User: An arginine on one helix of a cytidine deaminase from the PVC group faces acidic side chains on a 94-residue minibinder. These are the sequences.

Target: MKKVSLSELSAGDRRLVQAAIAIRQKAYAPFSQYKCGAALRDIKNRIHVGCNIETIDFTLTTHAEMDAINGMIKTGTFQLKALACAVQSSSGYALPCGLCRQKIREFATGPDARIIAINLTKQGKIRHISVTTIGEIYPLPFTPAGLT

Starting binder: GSATVTTDGDVAVLTDDEDPDDTLTYDAAEKTLTVTADSSDSELAIYADALKNPEKRKYSLAIMFGEEGAAFAEKVPSGEWAVDLATNTLKATD

A model of the two together, with the target as the first chain:
Amino acid sequence: MKKVSLSELSAGDRRLVQAAIAIRQKAYAPFSQYKCGAALRDIKNRIHVGCNIETIDFTLTTHAEMDAINGMIKTGTFQLKALACAVQSSSGYALPCGLCRQKIREFATGPDARIIAINLTKQGKIRHISVTTIGEIYPLPFTPAGLT
Amino acid sequence: GSATVTTDGDVAVLTDDEDPDDTLTYDAAEKTLTVTADSSDSELAIYADALKNPEKRKYSLAIMFGEEGAAFAEKVPSGEWAVDLATNTLKATD
């Protein structure tokens, strides 16, 4: 995983970064105050966004990444080639959780689909950006063969 | 990549040099800020709150377009703006 500046990103990836930051402000997280925004680019180069929607039973919480994928699916496109995730975290991690990594991988064009992790300050400014692929953070996905 | 700001009379256009079909156009005579893109109406809905606010606008455009985006943001006056998603336009309300 590589930390990068905004100037090292393509124009398309900078748009994903801003979309993830913007949609994060709409997150519904009254219990944890943990707000996450996600923006993905589908195979038709359209951007879809999502934010976390928390419930009191956290196991029912909609994750930002899955909310964005749901939006993509509703438009009739089933594959993404990049996903950005924006959070404020003192630990410095902005990567998707393990369940979201499986879901992202299932809808990715392949293991080379880019993951852009954005850590924000409390003021909502970029602290750092890291770039990786879904294959690097989730190298051994579940397959139907693994269920037998 | 880089971005370019062009000005012709009352109209300023911010263009992404890597994606030249994607533009922001400020028309001072019409008092409009228009998004032109391959993107759907949902992109303005995503960015509208940031683009309405002068400080957030400058930051948002700097992220997307760099220094030229920040410079473009300074051409757009502060004030109240209404969103028209059918035309991807923010229109000043006075």

How do they meet?

Expert: The target's Arg15 forms salt bridges with the binder's Asp22 and Glu43. The binder's first helix brings Ile46 against target Ala19 and Val49, and its second brings Tyr59, Ser60, Ile63 and Leu-sized Met64 to the surface around target Gln18 and Ile126. All structures here are computed, and each binding change reflects a model's assessment of the interface, not a measurement. Every trial makes swaps in the binder and is compared with the reference, the best design so far.

User: Is F65K a downgrade from the starting design?

Expert: Yes, a predicted downgrade. Phe65, in the second helix, only grazes target Arg15, and the variant has no reliable pose. Lysine may put an unwelcome positive charge near that arginine, or remove support within the binder.

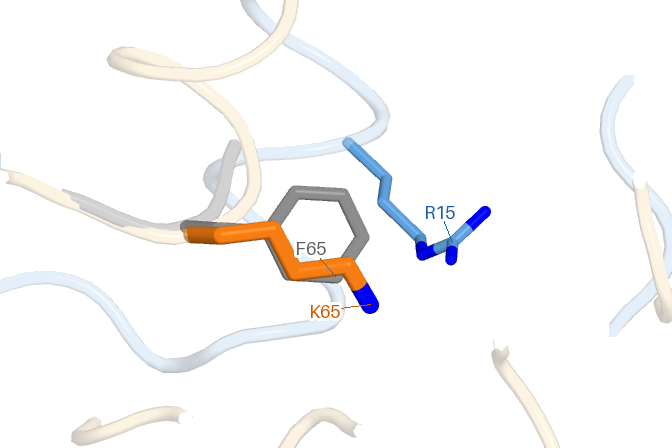
F65K overlaid on the earlier pose near Arg15, with the old side chain gray, the new one orange and target residues blue. These views use one predicted model apiece and draw its polar contacts as dashes; the description keeps to bonds found in a majority of the models.

User: Is the E43V, A45Y, I46N, S60Y variant worse at binding?

Expert: Yes, it is predicted to be worse, and its placement is uncertain. Valine cannot keep Glu43's salt bridge, asparagine puts a polar group where Ile46 meets nonpolar side chains, and tyrosine is much larger than Ser60, which hydrogen-bonds to target Gln18. Ala45 has no steady contact. Any of these swaps could contribute.

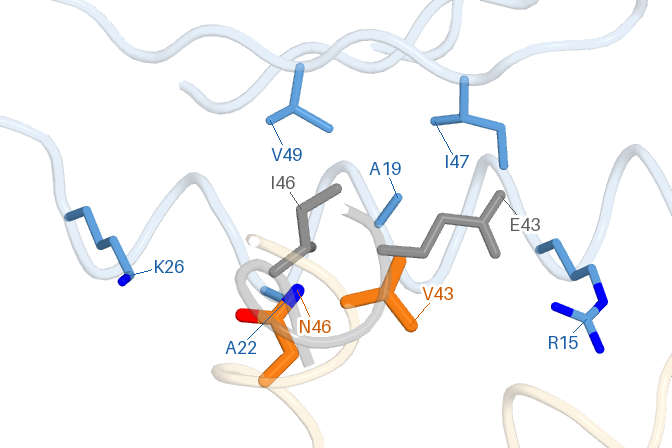
I46N and E43V overlaid on the earlier pose, with target Arg15, Ala19 and Val49.

User: Do G1Y, Y47M, S60N and I63E together improve affinity?

Expert: No, predicted affinity drops, and the model cannot settle on a pose. Gly1 and Tyr47 make only light contacts, while Ser60 has its bond to Gln18. Ile63 nestles among target Leu6, Val17, Gln18 and Ile126, a largely nonpolar setting that probably suits glutamate poorly.

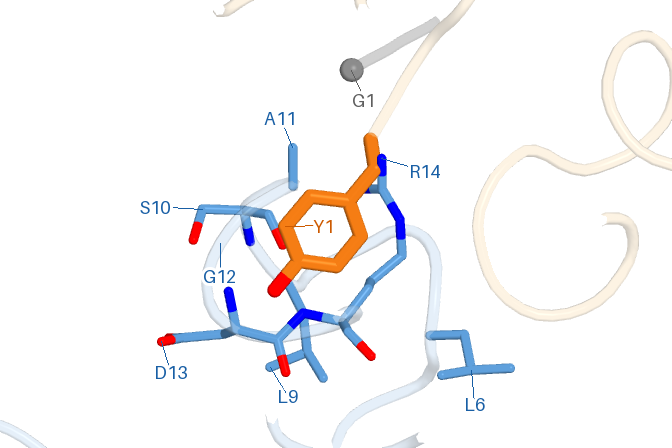
G1Y overlaid on the earlier pose, near target Leu9 and Arg14.

User: After D22A, A45S, Y47I and I63L, does the binder attach better?

Expert: No, it is expected to attach less well, with no dependable pose. Alanine removes the charge that pairs Asp22, on the third strand, with target Arg15. Leucine keeps position 63 nonpolar but changes its shape. Neither effect is separable from the swaps at 45 and 47.

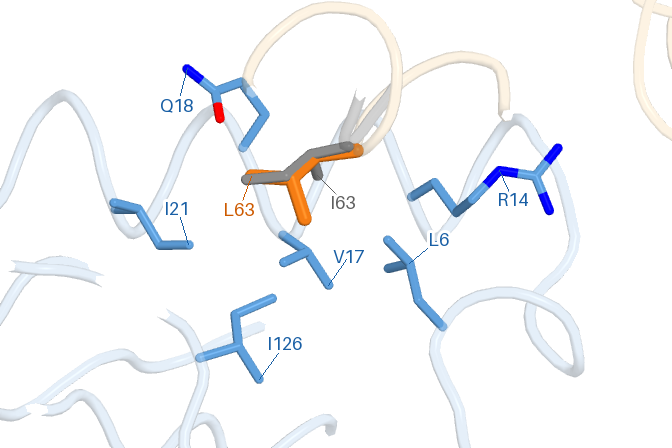
I63L with target Leu6, Val17, Gln18 and Ile126.

User: Classify E18Y, K56G, S60L and M64L together as affinity-enhancing, affinity-reducing or neutral.

Expert: Affinity-reducing in the prediction, without a trustworthy pose. The binder's Glu18, in a loop, hydrogen-bonds to the backbone of target Ala11, and Met64 lies against target Arg15 and Gln18. Leucine at 60 cannot offer serine's hydrogen bond, and glycine at 56 may loosen the second helix. The starting design remains the reference.

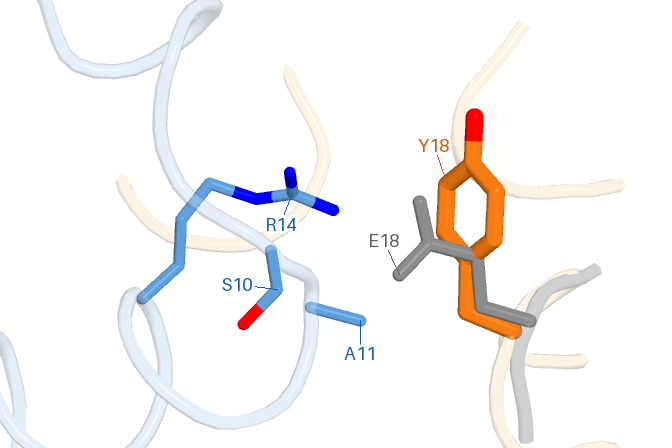
E18Y overlaid on the earlier pose, near target Ser10, Ala11 and Arg14.

User: Would you expect S40T, D41E, A50V and M64L to destabilise the complex?

Expert: No, the complex is predicted to be stabilised, and this becomes the reference. Ser40 has no steady contact, but Thr40 rests against target Arg46 and hydrogen-bonds to the backbone of Ile47. Val50 newly brushes target Gln18 and Ala22, Glu41 makes no lasting contact, and Leu64 keeps methionine's contacts, including a backbone hydrogen bond to Arg14. Binder Asp49 gains a salt bridge with target Lys26, while Glu18 and Ser60 lose their hydrogen bonds and Asp22 its packing. The new loop contact plausibly helps, though no swap is isolated.

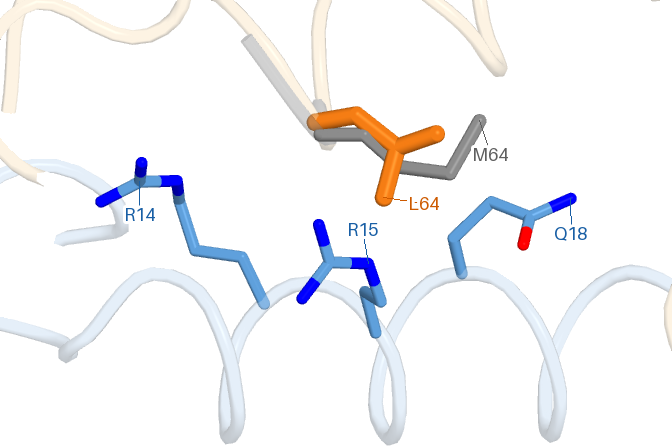
M64L with target Arg14, Arg15 and Gln18.

User: Is the S2K, I46V, E55K, E80D variant a downgrade?

Expert: No, a large predicted upgrade, and all these swaps carry forward. The smaller Val46 keeps target Val49 and trades Ala19 for Ile23. Lys2 newly grazes target Ser10, while positions 55 and 80 stay out of steady contact. Binder Ala3 now packs against Ser10 and Ala11, and Leu14 against Ala11, as Asp16 loses a salt bridge with target Arg14. A closer fit of the binder's strands may account for the gain.

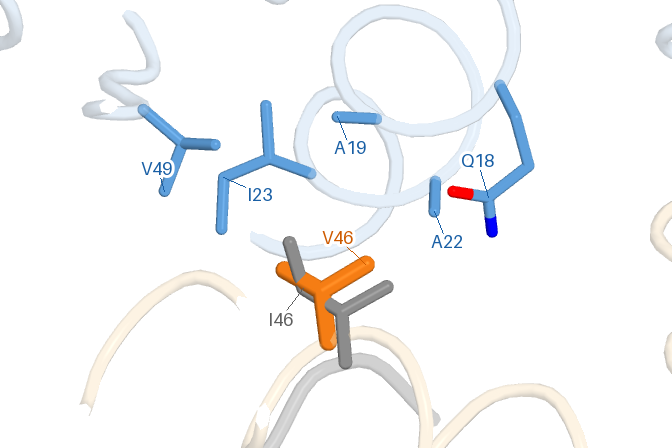
I46V with target Ala19, Ile23 and Val49.

User: Is the K2F, A3V, Y47H, L64H variant worse at binding?

Expert: Yes, far worse by prediction, and no convincing pose emerges. Valine may crowd Ala3's spot against target Ser10 and Ala11, and phenylalanine adds a ring next door. Histidines replace Tyr47 and Leu64, both lying against target Gln18, and may fit there less well.

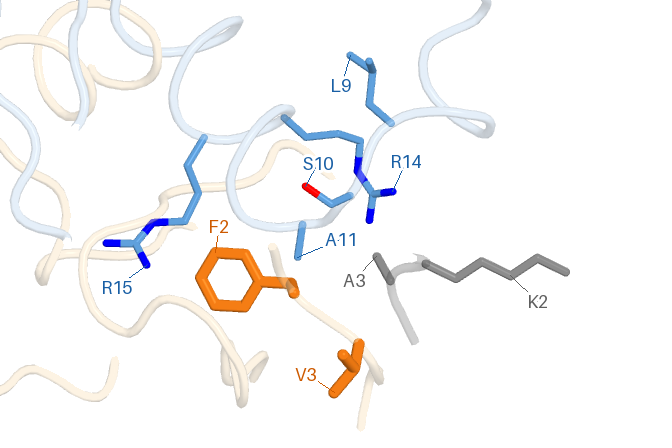
A3V and K2F overlaid on the earlier pose, near target Ser10 and Ala11.

User: Does S39D improve affinity?

Expert: No, predicted affinity drops sharply, and the pose becomes uncertain. Ser39 only brushes target Arg15, so the contacts don't explain this. An acid near arginine looks attractive, but it might disturb the loop that carries Thr40.

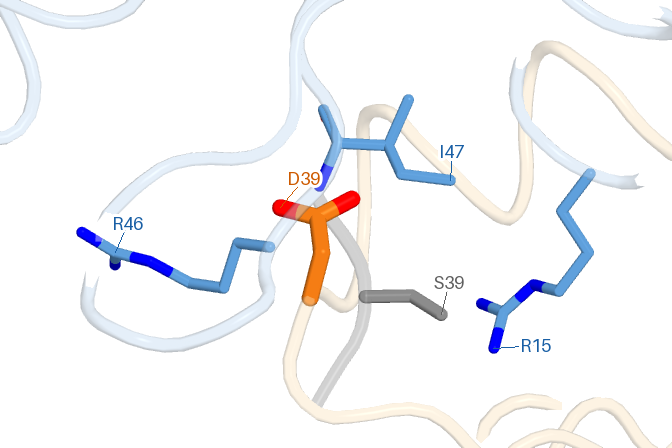
S39D overlaid on the earlier pose, with target Arg15, Arg46 and Ile47.

User: After V35P, does the binder attach better?

Expert: Yes, it is predicted to attach far better, making this the reference. Valine and proline, on the fourth strand, both just graze target Arg15, and Leu64 loses its backbone bond to Arg14. These contacts don't account for the gain. Proline restricts the backbone and might favor a useful shape.

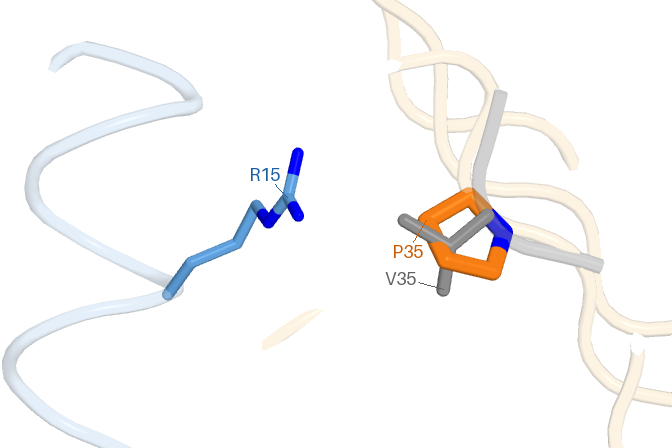
V35P with target Arg15.

User: How would you classify S42A, Y47F, V50I and Y59L together?

Expert: As strongly affinity-reducing in the model, which cannot place the binder reliably. Tyr59 packs against target Lys125 and hydrogen-bonds to the backbone of Ile126, and leucine has neither its ring nor its hydroxyl. Isoleucine may crowd Val50's place against target Ala22. Ser42 and Tyr47, both in light contact, also lose hydroxyls.

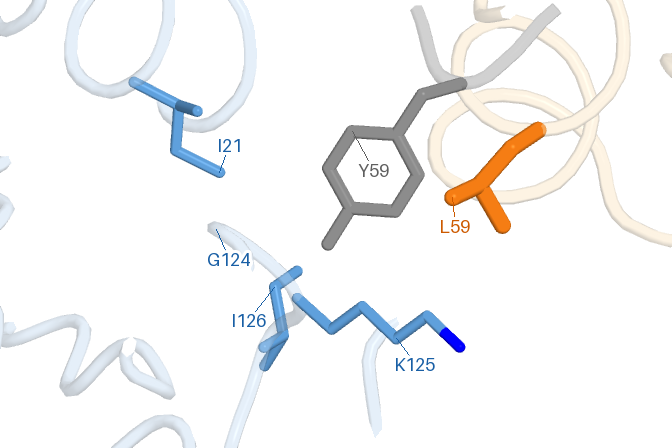
Y59L with target Lys125 and Ile126.

User: Would K2T, Y47L, K56D and S60A destabilise the complex?

Expert: Yes, it is predicted to be destabilised. Asp56 loses Lys56's hydrogen bond to target Gln25. Ala60 still packs against Gln18 but lacks the hydrogen bond that Ser60 has regained in the reference. Thr2 and Leu47 make only glancing contacts, and Val46 exchanges target Val49 for Ala22. The lost polar contacts are a plausible cause.

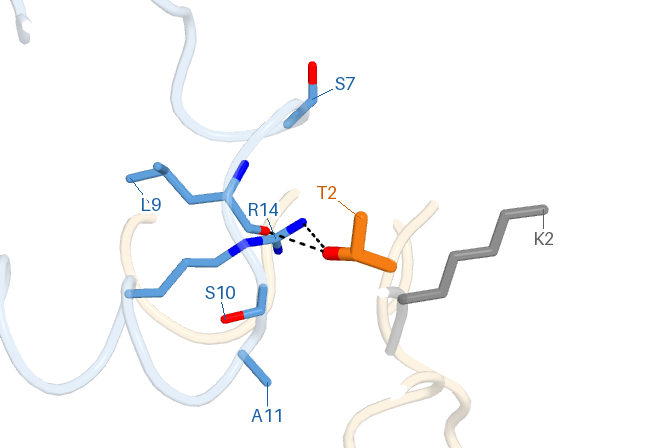
K2T near target Ser7, Leu9 and Ser10, with the old binder overlaid on the new pose.

User: Is the A3F, V5A, Y59L, L64M variant a downgrade?

Expert: Yes, a large predicted downgrade. Leu59 loses tyrosine's hold on target Lys125 and Ile126. Phe3 keeps Ala11 but trades Ser10 for Arg14, and Ala5 loses a light contact with Arg14. Binder Leu14 leaves Ala11, Val46 moves from Ile23 to Ala19, and Glu43's salt bridge disappears. New backbone hydrogen bonds from Gly1 and Met64 apparently fail to compensate.

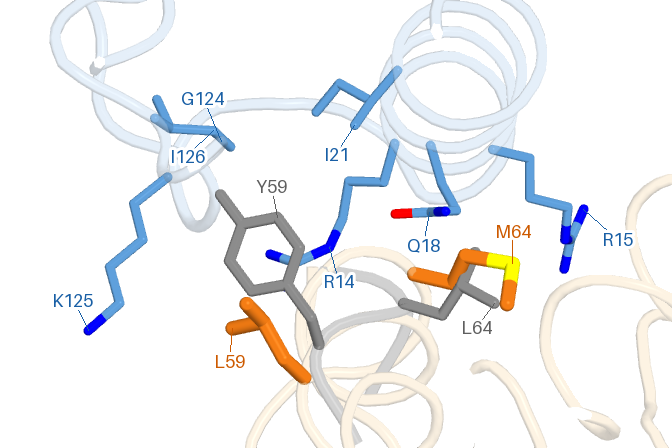
L64M and Y59L with target Arg14, Gln18, Lys125 and Ile126.

User: Is D17N worse at binding?

Expert: Yes, much worse in the prediction. Neither side chain at this loop position steadily touches the target, so the effect seems indirect. Binder Ala3, Leu14 and Asp16 all lose their packing against target Ala11. Asp16 pairs with target Arg14 instead, and Lys2 comes close to that like charge.

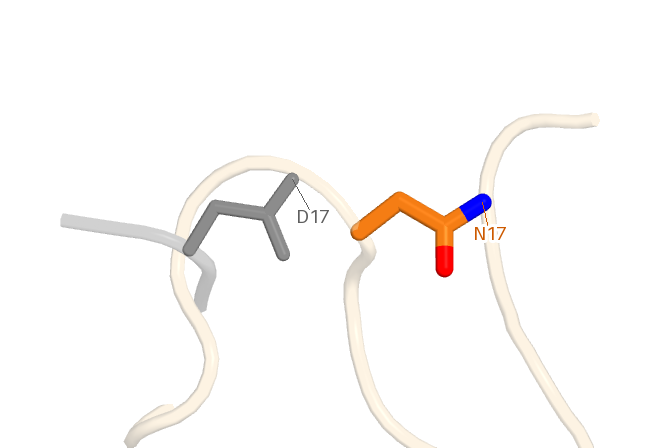
D17N, with the old binder overlaid on the new pose and no target residue close enough to draw.

User: Do K2T, A12L, V50A and R57A improve affinity?

Expert: No, predicted affinity falls steeply and the pose shifts. Ala50 loses valine's packing against target Ala22, which Val46 now meets along with Ala19. Thr2 loses lysine's light contacts, and positions 12 and 57 have no steady ones either way. Again Asp16 pairs with Arg14 while the packing around Ala11 disappears, suggesting a poor exchange.

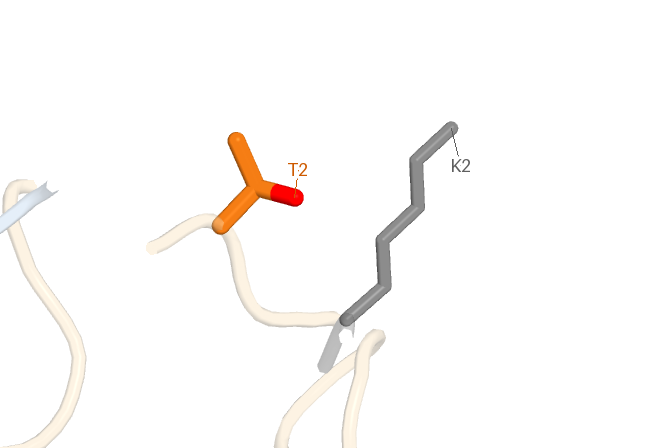
K2T, with the old binder overlaid on the new pose and no target residue close enough to draw.

User: Which design is best overall?

Expert: The V35P variant, which also carries S2K, S40T, D41E, I46V, A50V, E55K, M64L and E80D. Its modelled interface is confident, and its predicted binding is far better than the starting design's.

Final binder: GKATVTTDGDVAVLTDDEDPDDTLTYDAAEKTLTPTADSTESELAVYADVLKNPKKRKYSLAILFGEEGAAFAEKVPSGDWAVDLATNTLKATD

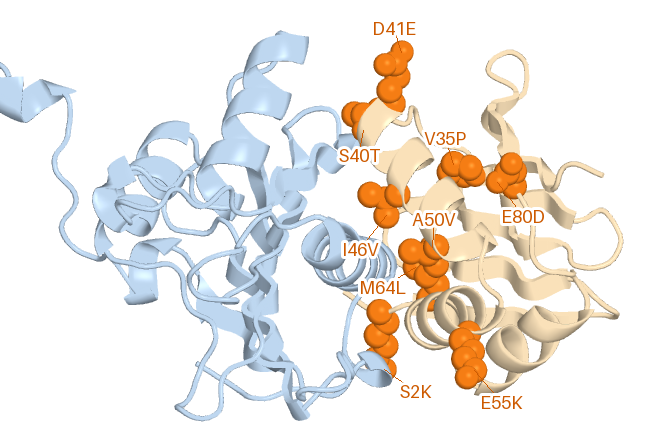
The final complex, with the target pale blue, the binder pale orange and side chains that differ from the start as orange spheres.

User: What does this target want from a binder?

Expert: The predictions favor acids at binder positions 22 and 43 for target Arg15, and at 49 for Lys26. They favor compact nonpolar side chains along the target's helix: Val46 by Ile23, Val50 by Ala22, Ile63 between Val17 and Ile126, and Leu64 by Arg15 and Gln18. Tyr59 and Thr40 supply hydrogen bonds to the target's backbone, while Lys56 and Ser60 meet Gln25 and Gln18. A small Ala3, with Leu14 and Asp16, fits around target Ala11.

Much of this rests on combined swaps, but the predictions discourage bulk at 3, leucine at 59, and trading the Ala11 packing for a salt bridge to Arg14. The single swaps show that residues with little or no contact matter too: the model prefers proline at 35, and disfavors lysine at 65, aspartate at 39 and asparagine at 17.